Minibinder mutations against a Metanogen output domain-containing protein

The target is a Metanogen output domain-containing protein from unclassified Dehalococcoidia.

Target sequence: MEQSAQGFASMMKLMFGGIGALSKAFYEQYGEEALPIIAEIAKQGGAEYGKIMQQMAPNRTMQDAAESLKMMSQMMEMGLEIVEVSDNTMRFKVSDCPLGIKGTSRGLCEALMTNDKQMMSTYLGKELEMKIPKSVAVGDEICEVIYSTK

Starting binder sequence: SRRSFFMMMMAMMFMMMQFRYTNQLARTFRRFNKKRGDPDDSDLLPRFEAEKRELARAGRELFEMFLEELEES

Structure prediction before any mutation:
Amino acid sequence: MEQSAQGFASMMKLMFGGIGALSKAFYEQYGEEALPIIAEIAKQGGAEYGKIMQQMAPNRTMQDAAESLKMMSQMMEMGLEIVEVSDNTMRFKVSDCPLGIKGTSRGLCEALMTNDKQMMSTYLGKELEMKIPKSVAVGDEICEVIYSTK
Amino acid sequence: SRRSFFMMMMAMMFMMMQFRYTNQLARTFRRFNKKRGDPDDSDLLPRFEAEKRELARAGRELFEMFLEELEES
């Protein structure tokens, strides 16, 4: 189990790193023009993930959303820590971001994070506001993210 | 175990959706390049196709690891 889980984590990190690298390359080639496109594609993928979450955790609460994030983080060894969860807010930290976008830009981070935001929004059936107080993309040591219902 | 099996199923689902993301980005990149009329952005296109191939290989390896875990349980 541990050896298989470690192998899965390594493969998942490789796959997410590839997604990050491709998105970064597109952004580096076309600049700010690329960000809305990256965000839209990420959003569509997030909606798909959110629908799957509804099937697996049907209560559709912020607490179950947080538990789903923890489980996904364990698979990818992201070092996710839930800092705060309430009915309308979730705050978490990520110590090992798998996207490989360190030192790029806040815009690229936010564009890619549209996937996670939309996943949570779709799962909860509510529009969310996302804030990213800390991001490795702009030189912070960790990522910190806050979702709030509108 | 059930938890290990569930986690592997989730990993397989994420793998398939990441492959979809990569394909969508590749199609958008080609459309973007064509729309701008750039005669050559070939460094990025071969790199993009190479990354798609690497993702497919990683996905296949992950699937094989999943099958192996299934048979051992």

All structures and effects on binding here are computed rather than measured, and each outcome reflects how a structure prediction model judges the interface.

Step 1 makes M65->L in the binder's second helix, where the methionine lies against target G7 and F8. The modelled interaction stays about the same, so the starting design remains the current lead. Leucine keeps the contact with F8 but not G7, suggesting that either hydrophobic side chain serves here.

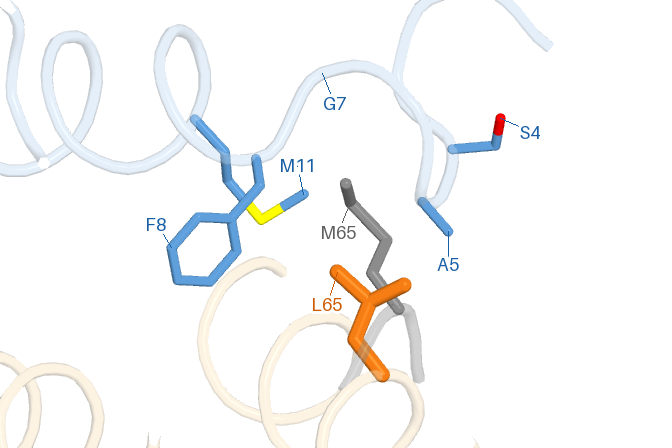
Binder M65->L, with the old side chain in gray, the new one in orange and target residues, including G7 and F8, in blue. Here and below, any dashes link polar atoms that lie close in one sampled model; only those that persist from model to model count as bonds in the text.

Step 2 combines R20->D/F32->M/N33->G/D38->Y. Binder R20 forms a salt bridge with target E48, and binder F32 touches target Y30, E33 and I37. Target Y30 also hydrogen-bonds with binder N33 and grazes binder loop residue D38. The modelled interaction changes little, and the set is dropped. The salt bridge disappears, while the methionine adds target F26, the glycine bonds to Y30 through its backbone, and the new tyrosine meets target Q29 and Y30. Gains and losses may cancel.

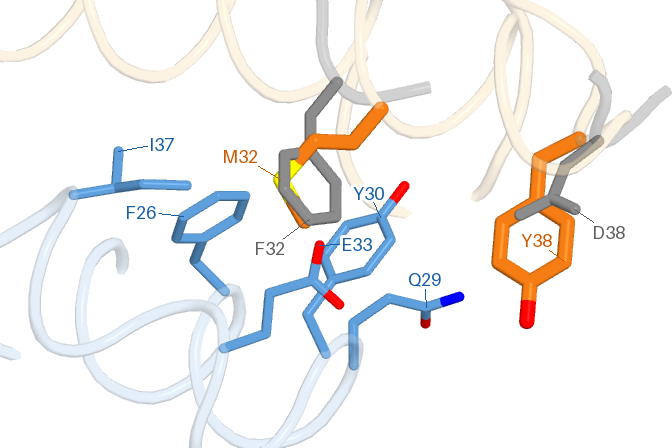
Binder F32->M/D38->Y beside target F26, Q29, Y30, E33 and I37.

Step 3 tries Q18->A/F32->N/L44->G/M65->L. On the target, the glutamine touches I19, the phenylalanine Y30, E33 and I37, the leucine A25 and Q29, and the methionine G7 and F8. The modelled interaction gets stronger, and all four mutations enter the current lead. Binder A18 and L65 keep their predecessors' partners, N32 retains only target Y30, and G44 has no steady contact. Removing bulk may let the helices settle better, as binder M7 now reaches target A5 and binder F14 reaches target M15, but no single mutation can take the credit.

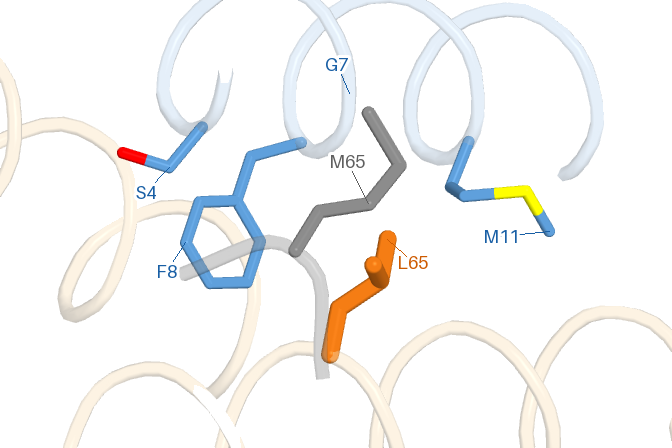
Binder M65->L with target S4, G7, F8 and M11.

Step 4, Y21->F, removes the hydroxyl from a first-helix tyrosine that rests on target I19 and I41 and hydrogen-bonds to target S23. The modelled interaction weakens, and the tyrosine stays. Phenylalanine still fits against target I19, I41 and A42 but cannot bond to S23, so that polar link probably matters within this hydrophobic patch.

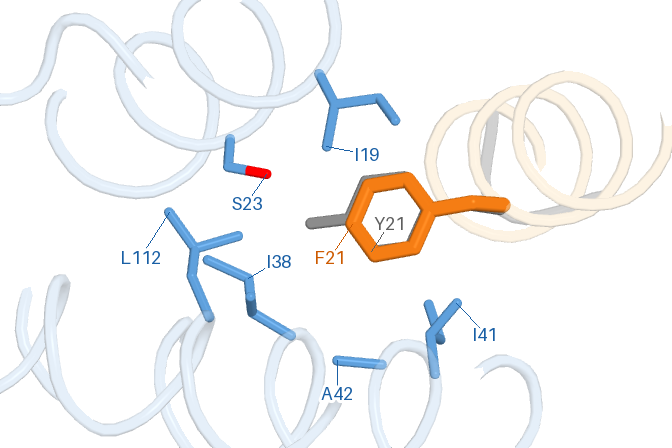
Binder Y21->F among target I19, S23, I41 and A42.

Step 5 puts G44->I into the second helix, where the glycine has no lasting contact with the target. The result is a weaker modelled interaction, and glycine is retained. Isoleucine reaches target A25 and F26, but binder F29 loses target Q29 and binder N32 loses target Y30. The branched side chain may gain its contacts at the expense of the first helix.

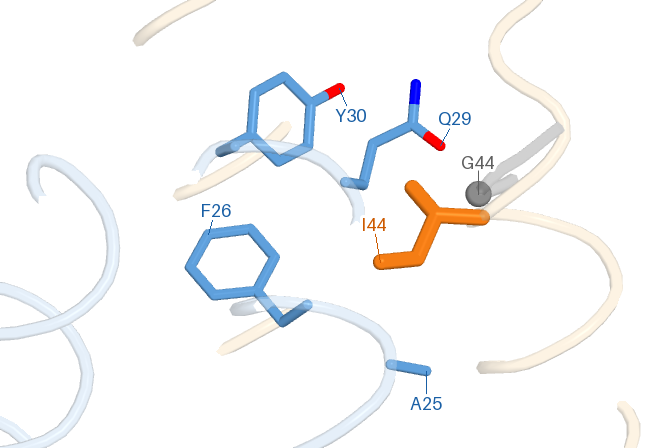
Binder G44->I near target A25, F26, Q29 and Y30, with the old binder laid onto the new pose.

Step 6 is Q24->S, shortening a first-helix residue that leans on target I41 and hydrogen-bonds to target Q44. The modelled interaction gets weaker, so the mutation is set aside. Serine still touches I41 but seems too short to reach Q44, and the missing bond is a plausible cause.

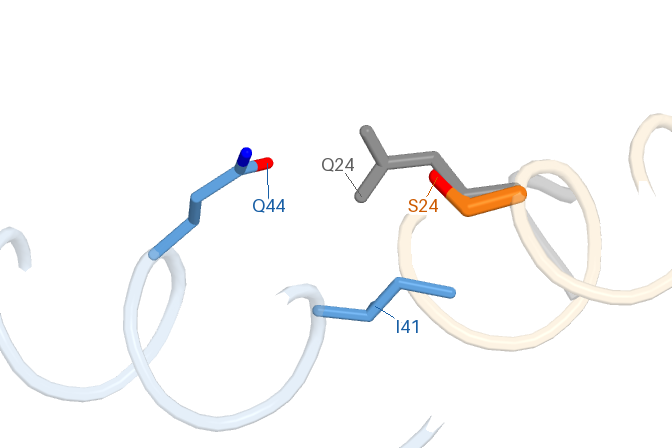
Binder Q24->S with target I41 and Q44.

Step 7 introduces A18->W in the first helix, where the alanine touches target I19. The modelled interaction becomes much stronger, and W18 joins the current lead. Tryptophan spreads across target M15, I19 and L22 and hydrogen-bonds to the backbone of M15, while binder K52 and L55 also come against L22. The indole probably suits this site because it covers a broad hydrophobic surface and offers an NH to a backbone carbonyl.

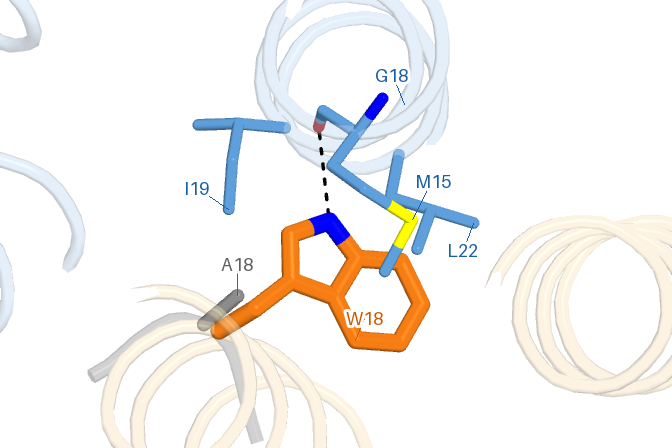
Binder A18->W beside target M15, G18, I19 and L22.

Step 8 applies N33->Q/F48->L/F63->Q/E69->D. Binder N33 bonds through its backbone to target Y30, the two phenylalanines touch target L22 and M11 respectively, and the glutamate lies against target Q3 and S4. The modelled interaction is much weaker, and none is kept. Binder Q33 and L48 hold the same partners, and D69 hydrogen-bonds to target S4 and the target M1 backbone, but Q63 lets go of M11. Losing aromatic bulk may outweigh the new polar bonds, though the mutations are not separated here.

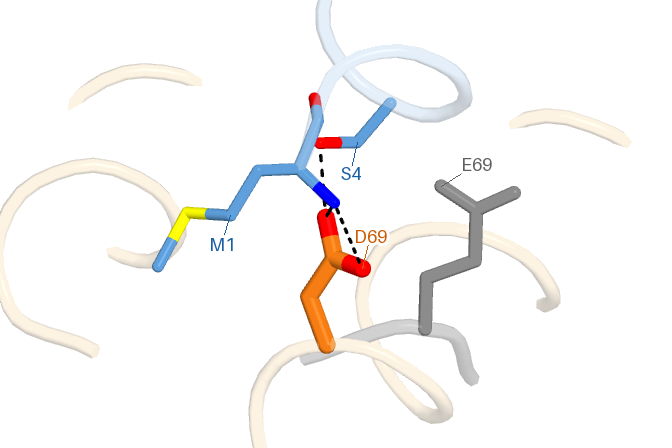
Binder E69->D near target M1 and S4, with the old binder superimposed on the new pose.

Step 9 tests F6->A/F29->L/E51->R/L70->A. Binder F6 touches target M56, and binder F29 covers target F26, Q29 and Y30, with a backbone hydrogen bond to Y30. The glutamate meets target L22, and the leucine brushes target S4. The modelled interaction weakens sharply, leaving the current lead in place. Binder A6 loses M56, L29 gives up Q29 and the backbone bond, and R51 and A70 only skim the surface. Thinner packing at several sites is the likely cost.

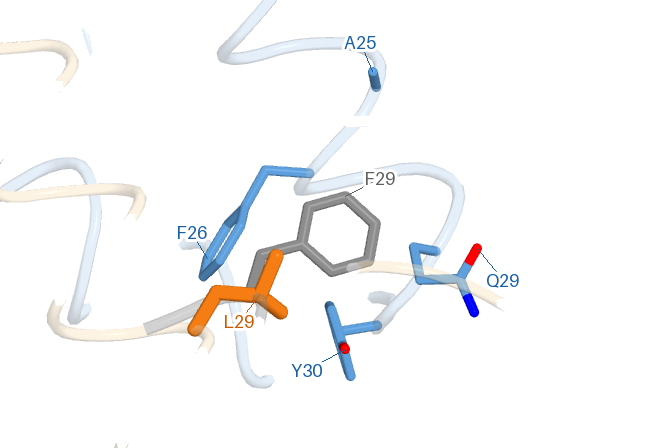
Binder F29->L with target A25, F26, Q29 and Y30.

Step 10, Y21->W, enlarges the ring that sits against target I19, I41 and A42 and bonds to target S23. A much weaker modelled interaction follows, and the mutation is discarded. Tryptophan keeps I19 and A42 and reaches target G45 and N115, but loses I41 and the S23 bond. Taken with the phenylalanine result, this suggests a site matched to tyrosine's shape and hydroxyl.

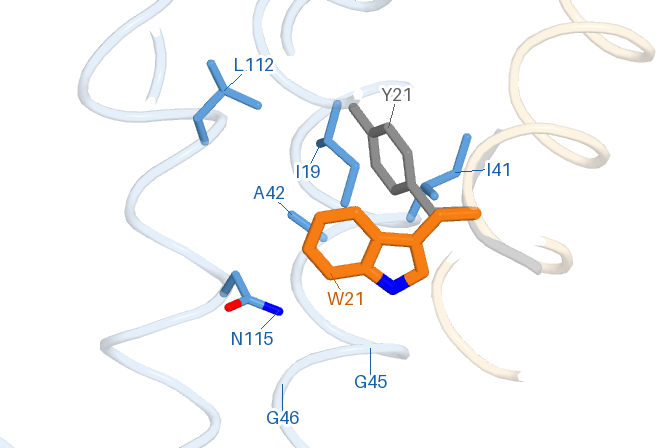
Binder Y21->W among target I19, I41, A42, G45 and N115.

Step 11 repeats G44->I with binder W18 present and the glycine just grazing target Q29. The modelled interaction gets much weaker, so G44 stays. Isoleucine meets target F26 and Q29, while binder T22 loses target L22 and binder F29 loses its backbone bond to target Y30. In both backgrounds, bulk here appears to disturb the neighbouring helix.

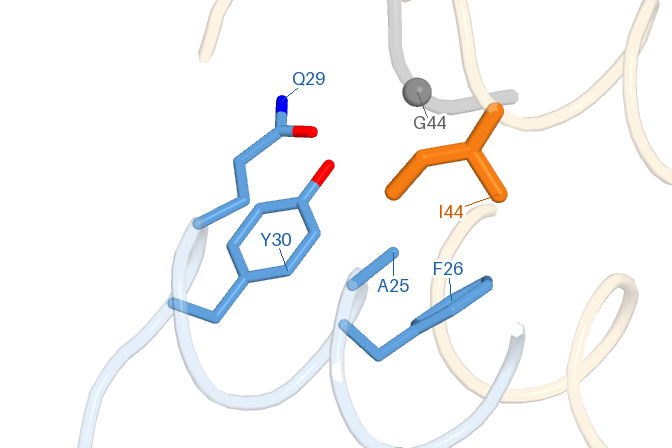
Binder G44->I beside target F26, Q29 and Y30, with the old binder overlaid on the new pose.

Step 12 takes F48->L alone, at a second-helix position that rests on target L22. The modelled interaction is far weaker, and phenylalanine is kept. Leucine still touches L22, so its own contacts do not explain the drop. Elsewhere, binder F14, T28 and E51 lose target F16, F26 and L22 respectively, hinting that the ring supports the wider fit. This mutation could account for much of the loss in step 8.

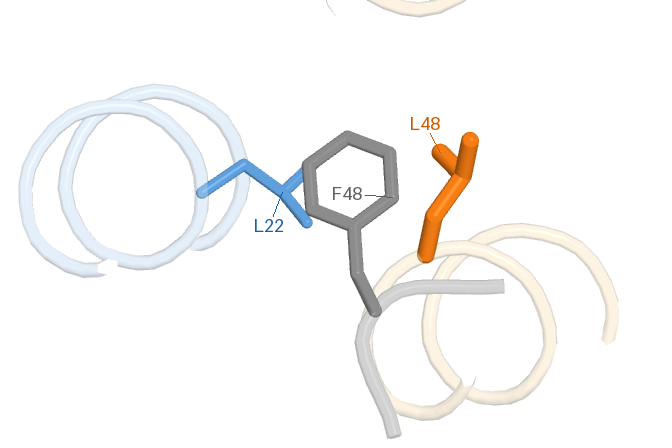
Binder F48->L and target L22, with the old binder laid onto the new pose.

Step 13 reverses a charge with E54->R, at a second-helix position with no steady target partner. The modelled interaction is essentially unchanged, and the current lead stands. Arginine finds no partner either, which probably explains the tolerance. A salt bridge appears between binder R20 and target E48 without evident benefit.

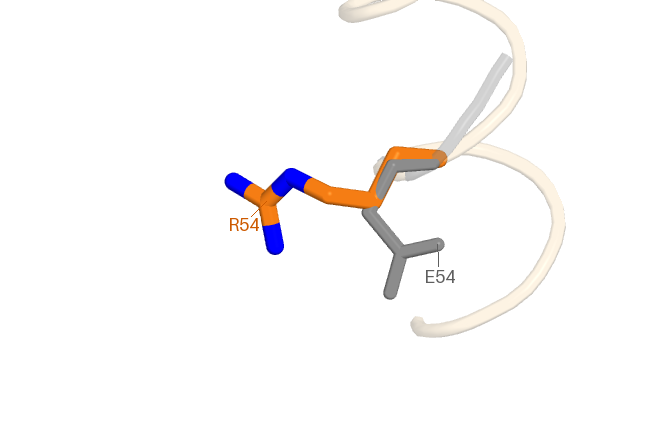
Binder E54->R, with no target residue close enough to be drawn.

Step 14 makes R3->E/R20->L/Y21->R/R36->S along the first helix. Binder R3 has no steady contact, R20 brushes target E48, and R36 lies on target Y30. Binder Y21 occupies its site among target I19, S23, I41 and A42. The modelled interaction weakens greatly, and the set is rejected. The binder can no longer be placed reliably, so new contacts cannot be read. Putting a charge in the tyrosine's largely hydrophobic site is a reasonable suspect, though it is not tested alone.

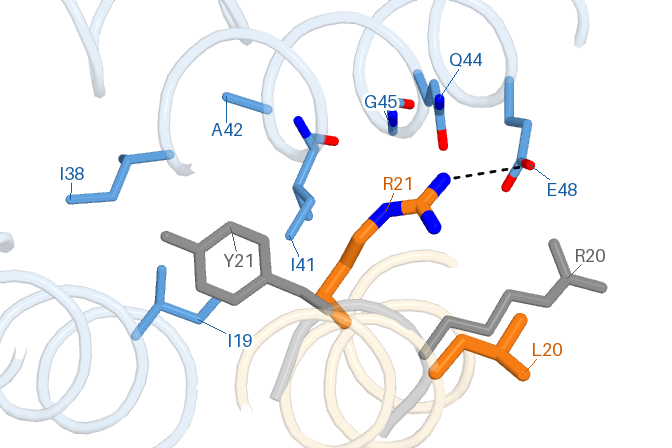
Binder R20->L/Y21->R with target I19, I41, A42 and E48.

Step 15 brings F6->I/M7->L/F48->E/F66->L. In that order, the old residues touch target M56, target A5 and F8, target L22, and target S4 and F8. The modelled interaction becomes much weaker, and nothing carries forward. The predicted placement is too uncertain to assign contacts. A carboxylate facing L22 is probably unfavorable at a position where even leucine falls short, and the changes around F8 may add to the loss.

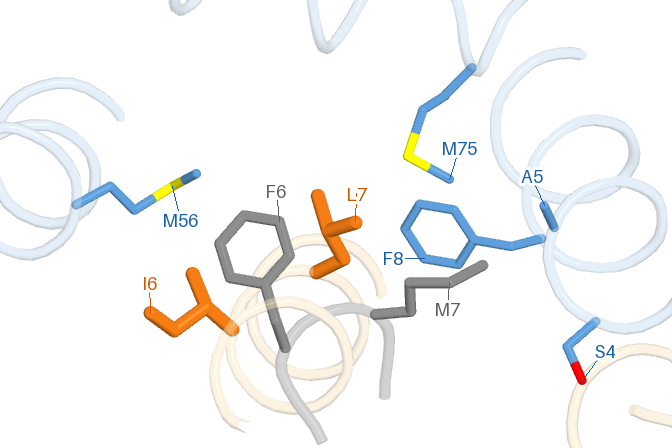
Binder F6->I/M7->L near target A5, F8, M56 and M75.

Step 16 revisits Q24->S, with the glutamine in the current lead resting against target I41. The modelled interaction holds about level, and the mutation is not adopted. Serine preserves the I41 contact. Unlike in step 6, the glutamine has no hydrogen bond to target Q44 to lose, which may be why the same mutation fares differently.

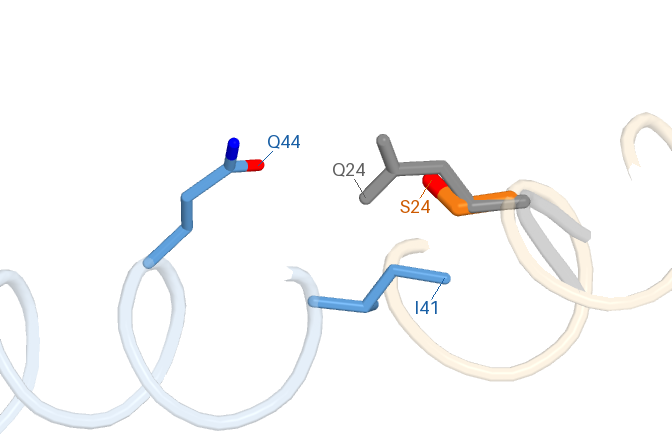
Binder Q24->S next to target I41 and Q44.

Step 17 combines F14->E/F29->W/F48->R/F63->R. Binder F14 sits against target M12, M15 and F16, binder F29 against target F26, Q29 and Y30, and the other two rings against target L22 and M11. The modelled interaction gets far weaker, so the phenylalanines remain. The binder shifts: its E14 lies by target Y49, W29 and R48 hydrogen-bond to target Q29, R63 has no steady partner, and W18 loses its bond to the target M15 backbone. Although W29 packs broadly, the charges probably dislodge the binder from its hydrophobic footing.

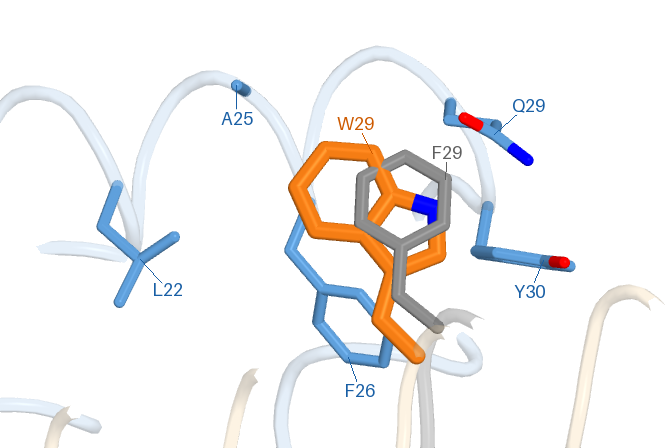
Binder F29->W among target L22, A25, F26, Q29 and Y30.

Step 18 is L25->N, in the first helix, where leucine lies against target L22 and F26. The modelled interaction weakens drastically, and leucine stays. No dependable bound arrangement emerges. Asparagine is close to leucine in size, so the likely problem is burying a polar amide against side chains that cannot hydrogen-bond with it.

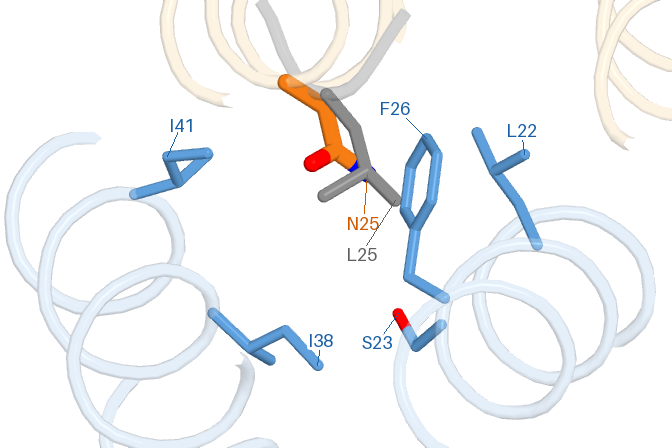
Binder L25->N with target L22, S23, F26, I38 and I41.

Step 19 tries R20->Y/F29->S/G59->L/L62->M. Binder R20 grazes target E48, and binder F29 covers target F26, Q29 and Y30. On the second helix, G59 skims target M11, L14 and M15, and L62 rests on target M11 and L14. The modelled interaction comes out much weaker, and the set is dropped. With no trustworthy placement, the cause stays open, but losing the ring at 29 and crowding the interface at 59 are both plausible.

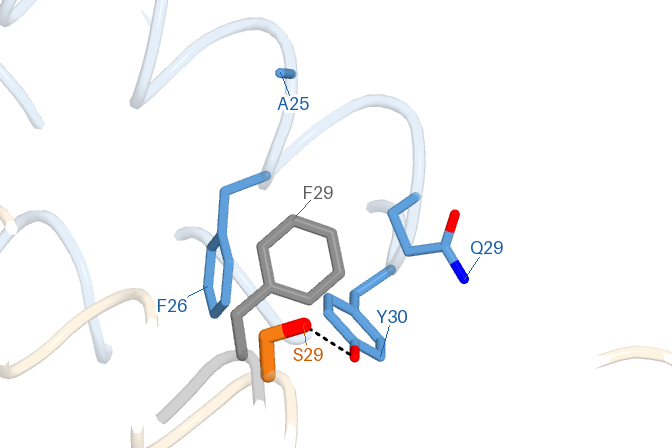
Binder F29->S beside target A25, F26, Q29 and Y30.

The best design overall is the one from step 7. It carries Q18->W/F32->N/L44->G/M65->L relative to the start, and its modelled interaction is much stronger, with a confidently predicted interface.

Final binder sequence: SRRSFFMMMMAMMFMMMWFRYTNQLARTFRRNNKKRGDPDDSDGLPRFEAEKRELARAGRELFELFLEELEES

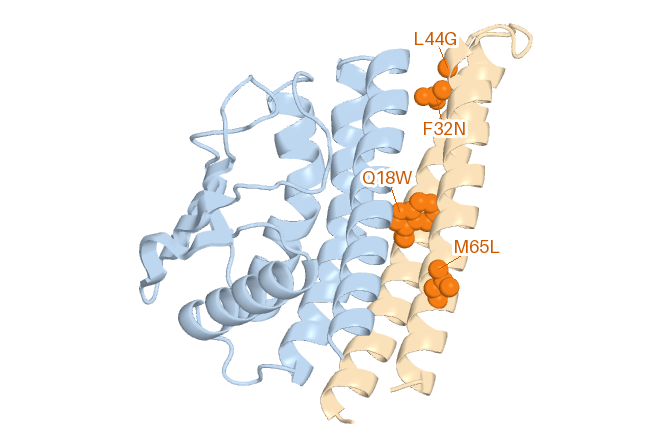
The whole final complex, with the target in pale blue, the binder in pale orange and side chains that differ from the start as orange spheres.

The predictions favor a binder that lays a hydrophobic face along the target's helical surface from F8 through M15, I19 and L22 to F26 and Y30. Single mutations give the clearest case for binder positions 18, 21, 25 and 48. Position 18 favors tryptophan, which covers target M15, I19 and L22 and bonds to the backbone. Position 21 favors tyrosine, with its hydroxyl at target S23, over phenylalanine or tryptophan. Position 25 favors a nonpolar residue such as leucine against target L22 and F26, and position 48 favors phenylalanine over leucine beside target L22. Binder F6, F14, F29, F63 and F66 extend the hydrophobic face, though the evidence for keeping them comes only from combined mutations.

The predictions disfavor polar or charged replacements on that face, and they prefer glycine to isoleucine at binder position 44 even though isoleucine touches more of the target. Binder positions 54 and 65 tolerate the substitutions tried, while glutamine at 24 appears to matter only when it bonds to target Q44. Added salt bridges and hydrogen bonds at the edges are not predicted to make up for a disturbed hydrophobic centre.